Engineer: The surface this nanobody covers on methionine--tRNA ligase is a patch of strands and loops, mixing hydrophobic and charged side chains.

The target sequence is: MEEKALIGIEDFLKVDLRVAKVLSAERVEGSEKLLKLTLSLGDEERTVVAGIAKYYTPEELVGKKIVIVANLKPRKIFGIESQGMILAASDGENLSVIVPDRDVKEGAKLS

The starting binder is: EVQLVESGGGLVQAGGSLRLSCVASGIDIGDDRLAWYRQPPGNERDWVATIAGSVTAYADSVKGRFTVSRDNAKNTLYLQMNSLEPEDTATYYCWDFYVFIWGQGTLVTVSS

Predicted structure:
């Protein structure tokens, strides 16, 4: 039986989790799966690509504050540079982005 | 299109082995957190195994029998399944935690 290893707080602190506001969202040309999001962290904008088009329309995402990992190395996804990763919970059939329960400023750090 | 394509499923007798493949296109899997899930007939998808970098984890029901691995040169995730049992019958899916995409699945049927 392989178990999940415990981590120290130091490992958690390596991950920069932030609230980001969705400024725009659009479907990626040639893809039924991908949305391209332009996100604000306050003083900075990011492009993030995520395979959530099956679950969300662009319209319902604009203006939403979501949680991202802000300190991942950029990657190309379907030819688009993605500058982070959104947090989402998935139970196999459903996917839900993670949002603050109460309103906080974009760029707010999670702990 | 970004795709994960599973293959290697089929009909096998209990006690047998299969190796599943999940080939990615449109994204390099690199050190991504990737997983295998399975959906038994008439049931929800269940987690089977995860790989992130070199770290692996397994569901209790498959530990010791299944091994997850990857080959970055082939952009492929693997699941080696040994000592198969009828309760392993399911459609097996791969999942990429970075972009939240599923493959289309490959059916494994284990006969008694």
């Amino acid at each position: 039986m392989e178990e999940k290893a415990l981590i120290g707080i130091e490992d958690f602190l390596k991950v920069d989790l932030r609230v980001a506001k969705v400024l725009s969202a659009e479907r990626v040309e040639g893809s039924e799966k991908l949305l391209k999001l332009t996100l604000s962290l306050g003083d900075e904008e990011r492009t993030v690509v995520a395979g959530i088009a099956k679950y969300y329309t662009p319209e319902e995402l604009v203006g939403k504050k979501i949680v991202i990992v802000a300190n991942l190395k950029p990657r190309k996804i379907f030819g688009i540079e993605s500058q982070g990763m959104i947090l989402a919970a998935s139970d196999g059939e459903n996917l839900s982005v993670i949002v603050p329960d109460r309103d906080v400023k974009e760029g707010a750090k999670l702990s | 299109e970004v795709q994960l394509v599973e293959s290697g499923g089929g009909l096998v007798q209990a006690g047998g082995s299969l190796r599943l493949s999940c080939v990615a296109s449109g994204i390099d899997i690199g050190d991504d957190r990737l997983a295998w899930y399975r959906q038994p007939p008439g049931n929800e998808r269940d987690w089977v195994a995860t790989i992130a970098g070199s770290v692996t984890a397994y569901a209790d029901s498959v530990k010791g029998r299944f091994t997850v691995s990857r080959d970055n040169a082939k952009n492929t995730l693997y699941l080696q399944m040994n000592s198969l049992e009828p309760e392993d019958t399911a459609t097996y899916y791969c999942w990429d935690f970075y972009v939240f995409i599923w493959g289309q699945g490959t059916l494994v049927t284990v006969s008694s």

Analyst: Numbering runs sequentially along each chain, without an antibody scheme. Every structure and outcome here is a computed view of the interface, not a laboratory measurement.

Engineer: Binder Val55, in CDR2, makes no steady contact. Is V55I predicted to strengthen or weaken binding?

Analyst: Neither; predicted binding stays about the same. Isoleucine also finds no partner, so the starting design remains the current lead.

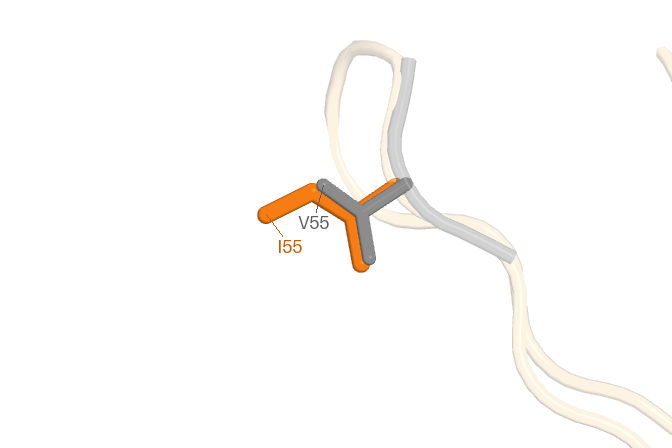
V55I is shown with the old side chain gray and the new one orange; target residues, blue in close-ups, are too distant to appear. Only one of the repeated predictions is pictured each time, with dashes for its possible hydrogen bonds; only those that persist from model to model count as bonds in the text.

Engineer: Binder Gly26, in CDR1, shares a backbone hydrogen bond with target Phe78, and binder Tyr58 grazes target Glu2. With G26V and Y58H, does the binder hold on differently?

Analyst: Yes, its predicted hold weakens. Val26 rests against Phe78 without the bond, and His58 has no steady contact. The lost bond may matter, but neither swap is isolated.

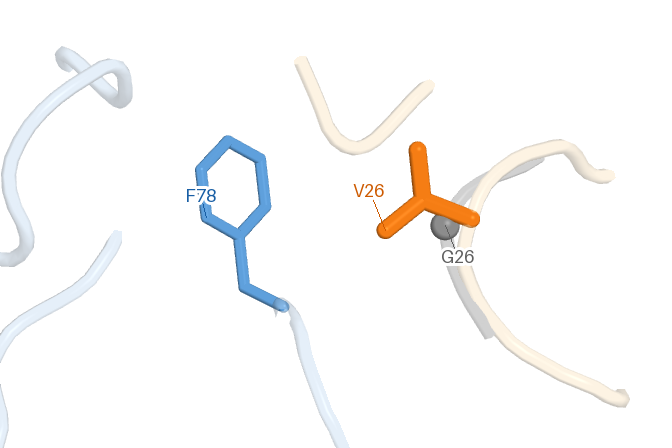
G26V is shown beside target Phe78.

Engineer: Binder Phe100, in CDR3, sits among target Ala50, Ile52, Ile86, Ala88 and Leu95. How does F100L affect the favourability of binding?

Analyst: It is essentially unaffected in the prediction, so the current lead stays. Leucine still reaches Ile52, Ile86 and Ala88, apparently enough of this hydrophobic pocket, and binder Trp102 gains a hydrogen bond to target Ser90.

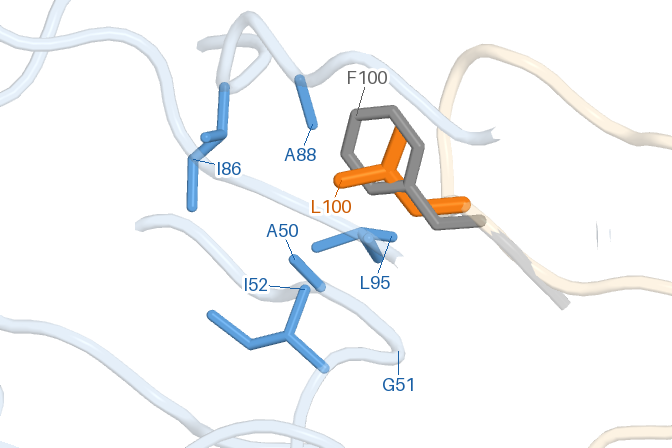
F100L is shown among target Ala50, Ile52, Ile86, Ala88 and Leu95.

Engineer: Binder Ala57 brushes target Glu2. Binder Tyr98 lies against target Arg75, Ile77 and Met85 and hydrogen-bonds to the Gly84 backbone. What do A57S and Y98N do to the bound state?

Analyst: It is predicted to be stabilised, and this mutant becomes the current lead. Ser57 has no steady contact and Asn98 keeps only Met85, so the contacts don't explain the gain.

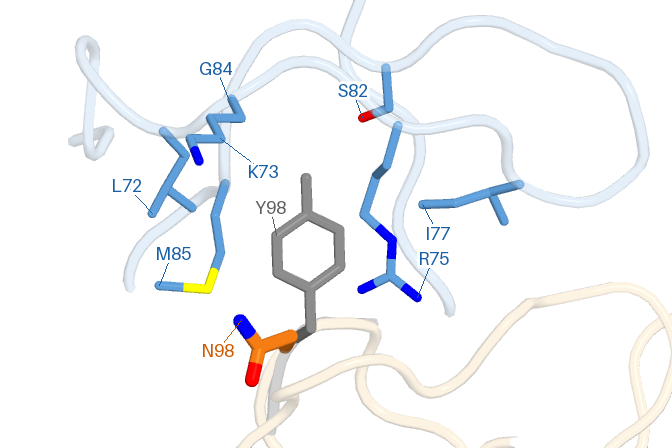
Y98N is shown with target Arg75, Ile77, Gly84 and Met85.

Engineer: Binder Gly26 and Asp28 make backbone hydrogen bonds to target Phe78 and Arg75, respectively. Should I expect G26Y with D28V to leave binding intact?

Analyst: Expect a change for the worse. Tyr26 keeps its bond, while Val28 loses the Arg75 bond and only skims target Lys76, making D28V the likelier cause.

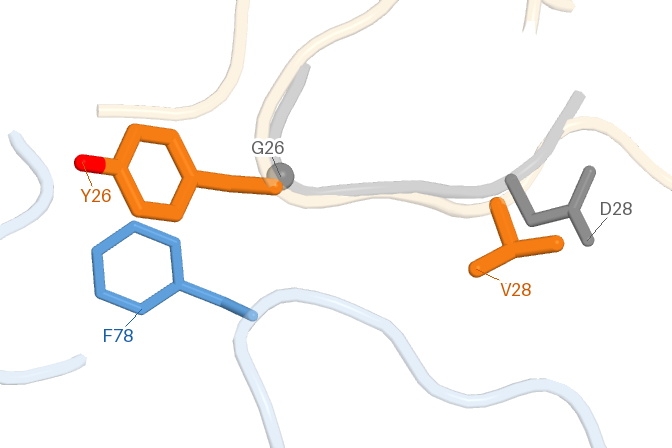
G26Y and D28V are shown with target Phe78.

Engineer: Binder Asp32, in CDR1, forms a salt bridge with target Arg75. Does D32W strengthen or weaken predicted binding?

Analyst: It is predicted to strengthen it, and the swap joins the current lead. Trp32 lies against target Leu72 and Arg75, while new salt bridges join binder Asp96 to Arg75 and binder Arg33 to target Glu2. Arg75 plausibly gains an aromatic cover while still having a negative partner.

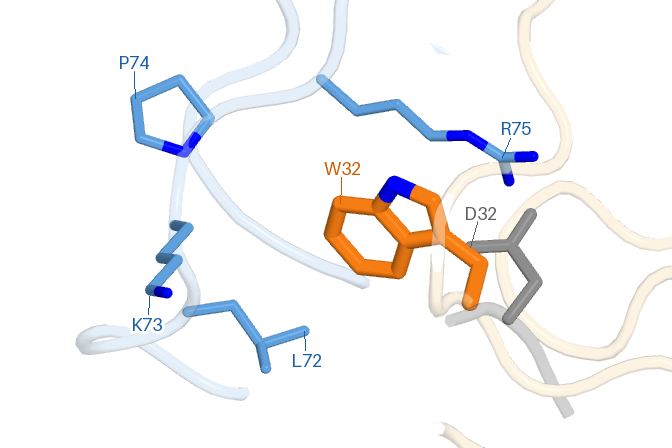
D32W is shown with target Leu72, Lys73, Pro74 and Arg75.

Engineer: If D96L replaces that CDR3 aspartate paired with target Arg75, does the hold change?

Analyst: Yes, the modelled hold is far weaker. Leu96 makes no steady contact, and a hydrocarbon side chain cannot balance arginine's charge, which probably explains the loss.

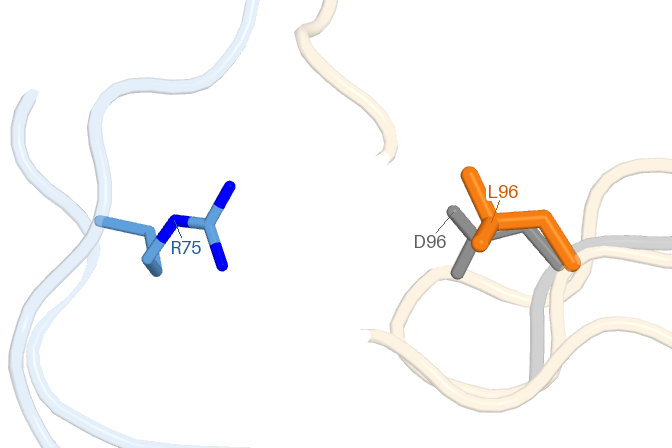
D96L is shown beside target Arg75.

Engineer: Binder Phe100 fills the hydrophobic pocket, and binder Ile101 lightly touches target Lys33 and Gly51. How favourable is binding with F100R and I101Y?

Analyst: Predicted favourability drops sharply. Tyr101 hydrogen-bonds to the backbone of target Glu32 and Lys54, but Arg100 hardly engages the pocket, and binder Val99 loses its backbone bond to Gly51. A charge probably suits that greasy site poorly, though either swap could contribute.

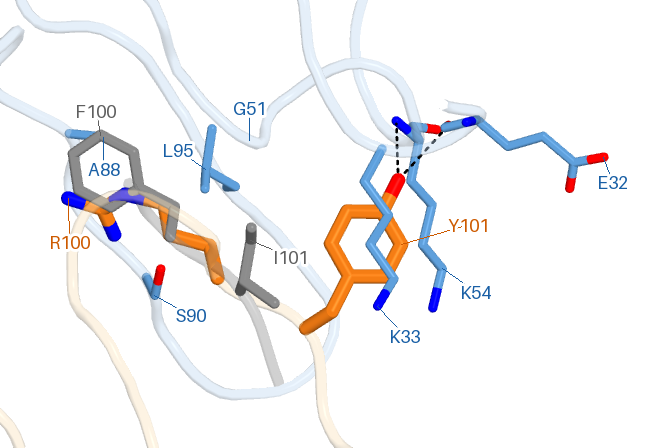
F100R and I101Y are shown with target Glu32, Lys33, Gly51, Lys54 and Leu95.

Engineer: In the current lead, Ser57 now hydrogen-bonds to target Glu2, and binder Asp96 pairs with target Arg75. How do S57G and D96H affect the bound state?

Analyst: It is strongly destabilised in the prediction. Gly57 scarcely reaches Glu2, and His96 has no steady partner. As with D96L, the missing salt bridge is a likely contributor.

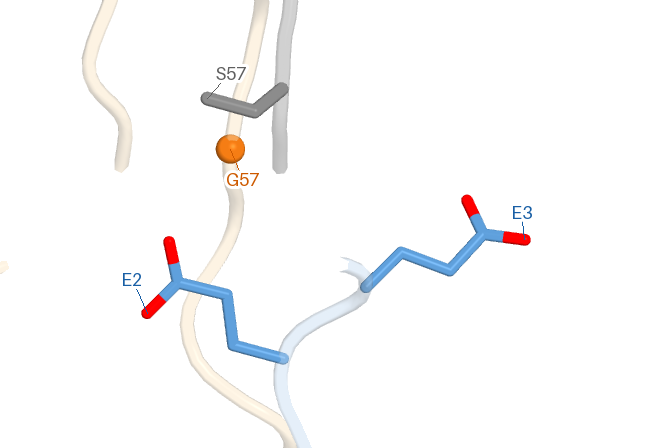
S57G is shown with target Glu2 and Glu3.

Engineer: Back at the pocket around binder Phe100, should F100V leave binding intact or change it?

Analyst: Expect a large change for the worse. Val100 retains only target Leu95. Valine is hydrophobic, but seems too short to reach where leucine and phenylalanine do.

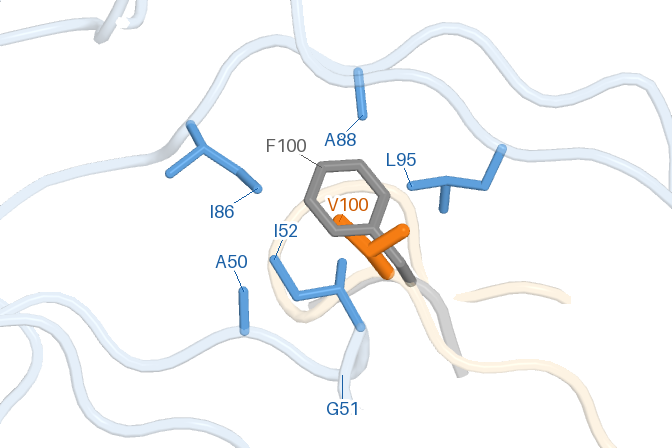
F100V is shown among target Ile52, Ile86, Ala88 and Leu95.

Engineer: S57R with F100A alters both the serine bonded to target Glu2 and that pocket residue. Is binding stronger or weaker?

Analyst: It is predicted to be weaker. Arg57 leans on Glu2, and Ala100 only brushes target Gly51 and Leu95. An underfilled pocket is again plausible, though the contacts don't explain why this mutant suffers less than F100V.

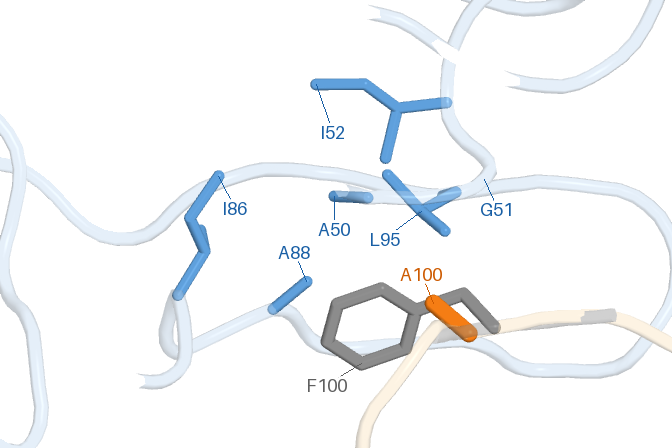
F100A is shown among target Gly51, Ile52, Ala88 and Leu95.

Engineer: Binder Trp32 covers target Leu72 and Arg75. Binder Arg33 pairs with target Glu2, near the like charge of target Lys4. Do W32E and R33D alter the hold?

Analyst: Yes, it is predicted to loosen greatly. Binder Glu32 forms a salt bridge with Arg75, but Asp33 has no steady contact. The new charge pair apparently cannot make up for losing both the ring and the Glu2 bridge.

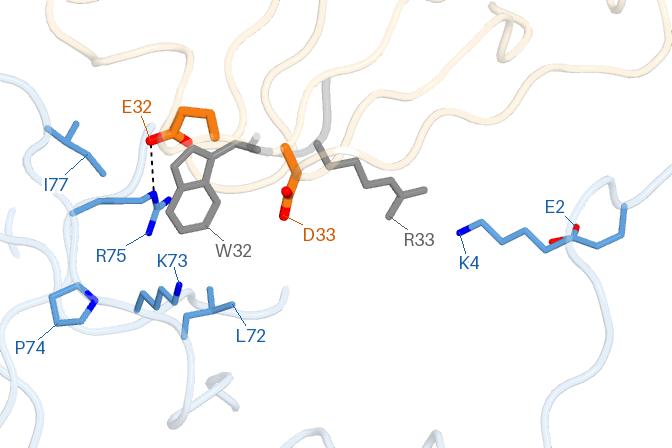
W32E and R33D are shown with target Glu2, Lys4, Leu72 and Arg75.

Engineer: Binder Gly26 still bonds to the backbone of target Phe78. How does G26Y alone affect favourability?

Analyst: Predicted favourability is about the same, so glycine stays. Tyr26 keeps the bond and adds contact with Phe78 to no evident benefit. That points further toward D28V in the earlier pair, although the current lead has since changed.

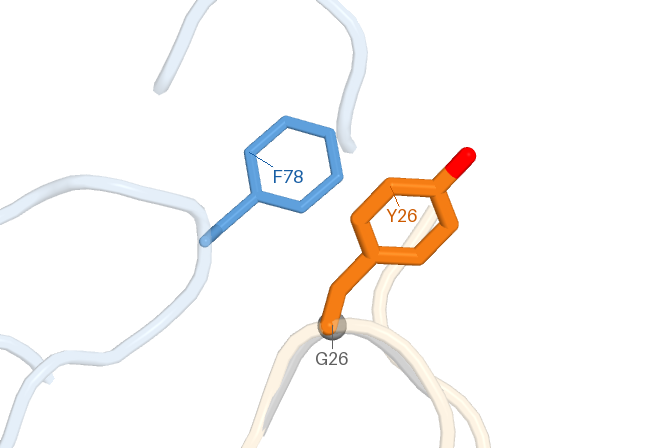
G26Y is shown beside target Phe78.

Engineer: Binder Val99 bonds to the backbone of target Gly51 and touches target Ile77, while binder Ile101 skims target Lys33 and Gly51. What do V99A and I101Y do to the bound state?

Analyst: It is predicted to be greatly destabilised. Ala99 keeps the bond but loses Ile77, and Tyr101 meets target Lys33 and Leu34. Lost hydrophobic contact or tyrosine's bulk could be responsible.

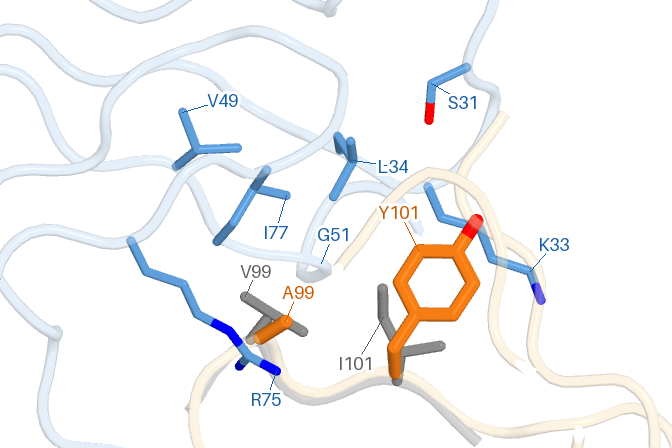
V99A and I101Y are shown with target Lys33, Leu34, Gly51 and Ile77.

Engineer: Binder Asn98 now hydrogen-bonds to target Arg75 and touches target Met85, and binder Phe100 occupies the pocket. Do N98Y and F100L strengthen or weaken binding?

Analyst: They are predicted to strengthen it, and both enter the current lead. Tyr98 nestles among target Leu72, Arg75, Ile77 and Met85 and hydrogen-bonds to target Ser82 and Gly84. Leu100 contacts target Ile52, Ala88 and Leu95. Removing this tyrosine accompanied an earlier gain, so its value may depend on binder neighbours such as Trp32 or Leu100.

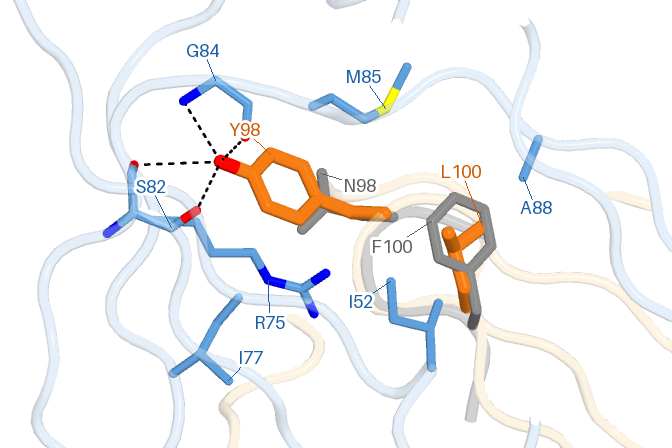
N98Y and F100L are shown with target Ile52, Arg75, Ser82, Gly84 and Ala88.

Engineer: Binder Trp32 now rests on target Lys73 and Arg75, and binder Trp95 on target Ser90. Should W32T with W95A leave binding intact?

Analyst: Expect it to become much worse. Thr32 hydrogen-bonds to Arg75, but Ala95 loses contact, and binder Asp31 loses a salt bridge to Lys73. Either large ring may help support the surrounding interface.

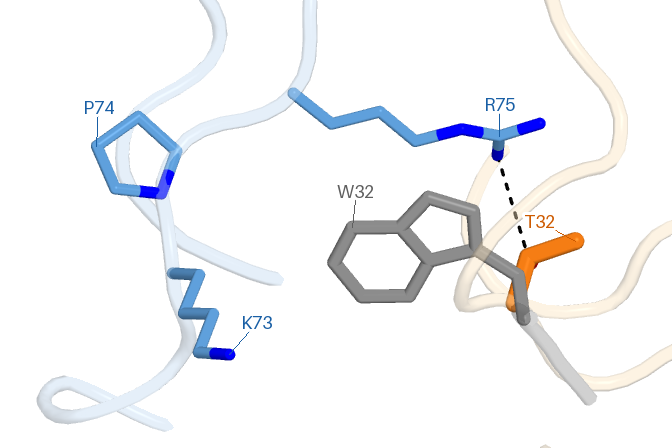
W32T is shown with target Lys73, Pro74 and Arg75.

Engineer: Binder Tyr58 has no steady contact, while binder Asp96 still pairs with target Arg75. Do Y58L and D96N change the hold?

Analyst: Yes, the predicted hold is far poorer. Leu58 grazes target Glu3, and Asn96 loses Arg75. Asparagine resembles aspartate in shape, which suggests, alongside D96L, that the charge matters.

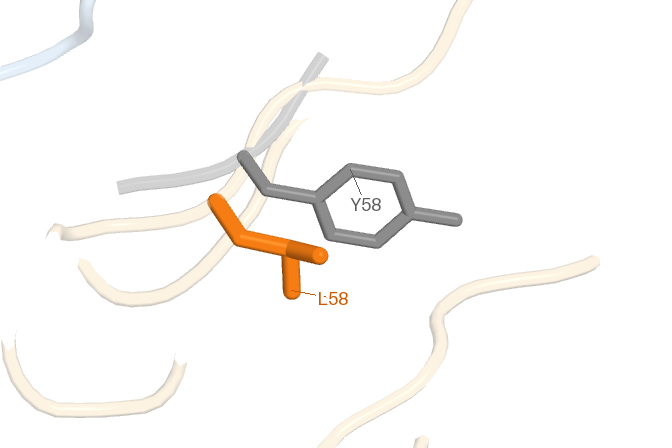
Y58L is shown with no target residue near enough to draw.

Engineer: Binder Trp32 covers target Lys73 and Arg75, and binder Tyr98 bonds to target Ser82 and Gly84. How do W32E and Y98F affect favourability?

Analyst: It falls steeply in the prediction. Phe98 keeps the ring's contacts but, lacking a hydroxyl, loses the hydrogen bonds. Binder Glu32 touches only Arg75. Both losses may count.

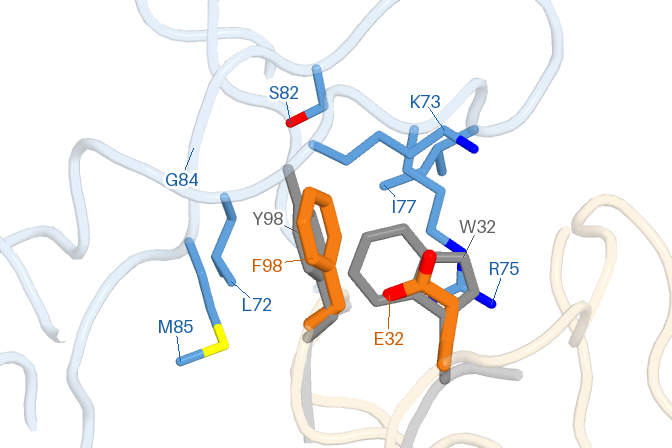
Y98F and W32E are shown with target Lys73, Arg75, Ser82 and Gly84.

Engineer: Binder Gly26 bonds to target Phe78, and binder Val99 engages target Gly51 and Ile77. What is the impact of G26L and V99N on the bound state?

Analyst: The modelled complex is heavily destabilised. Leu26 touches Phe78 without the backbone bond. Asn99 keeps its Gly51 bond, but both it and binder Ile27 lose Ile77. A polar amide probably suits that hydrophobic neighbour poorly, though G26L may share the blame.

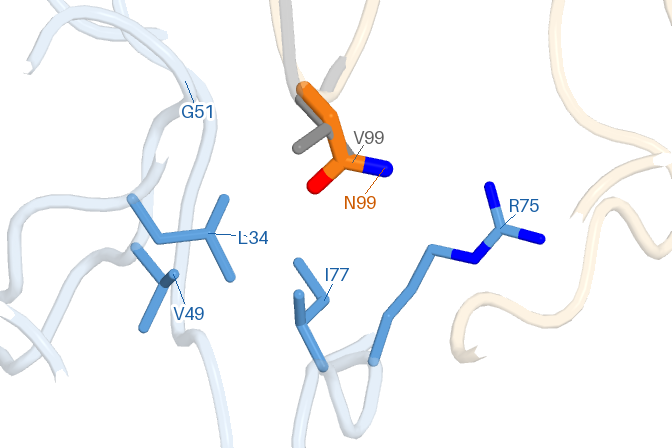
V99N is shown with target Val49, Gly51 and Ile77.

Engineer: Which design comes out best overall?

Analyst: The one carrying D32W, A57S and F100L, with Tyr98 restored. It is predicted to bind far better than the start, with a confidently modelled interface.

Its sequence is: EVQLVESGGGLVQAGGSLRLSCVASGIDIGDWRLAWYRQPPGNERDWVATIAGSVTSYADSVKGRFTVSRDNAKNTLYLQMNSLEPEDTATYYCWDFYVLIWGQGTLVTVSS

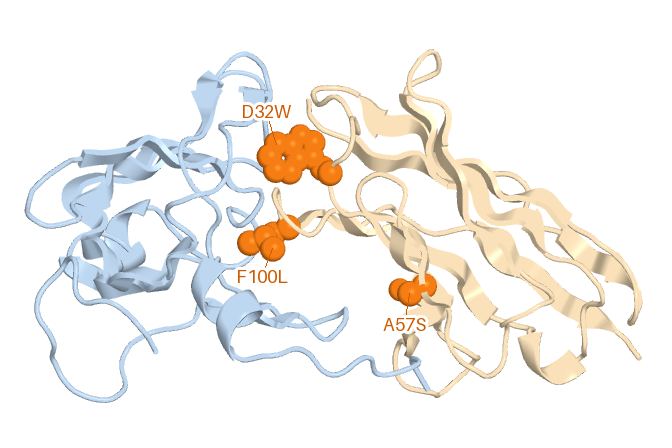
The final complex is shown with the target pale blue, the binder pale orange and the side chains changed by D32W, A57S and F100L as orange spheres.

Engineer: What does this target want from a binder?

Analyst: The predictions favour surrounding target Arg75 with a negative charge from binder Asp96 and a broad ring from binder Trp32, each supported by a single swap. The pocket around target Ile52, Ala88 and Leu95 prefers leucine or phenylalanine at binder position 100.

Paired swaps suggest, less firmly, keeping binder Tyr98 in this setting for its hydrogen bonds, binder Val99 against target Ile77, and the backbone bonds at binder positions 26 and 28. The predictions argue against removing the charge at binder position 96, putting short or charged residues at 100, or using tiny or polar ones at 99.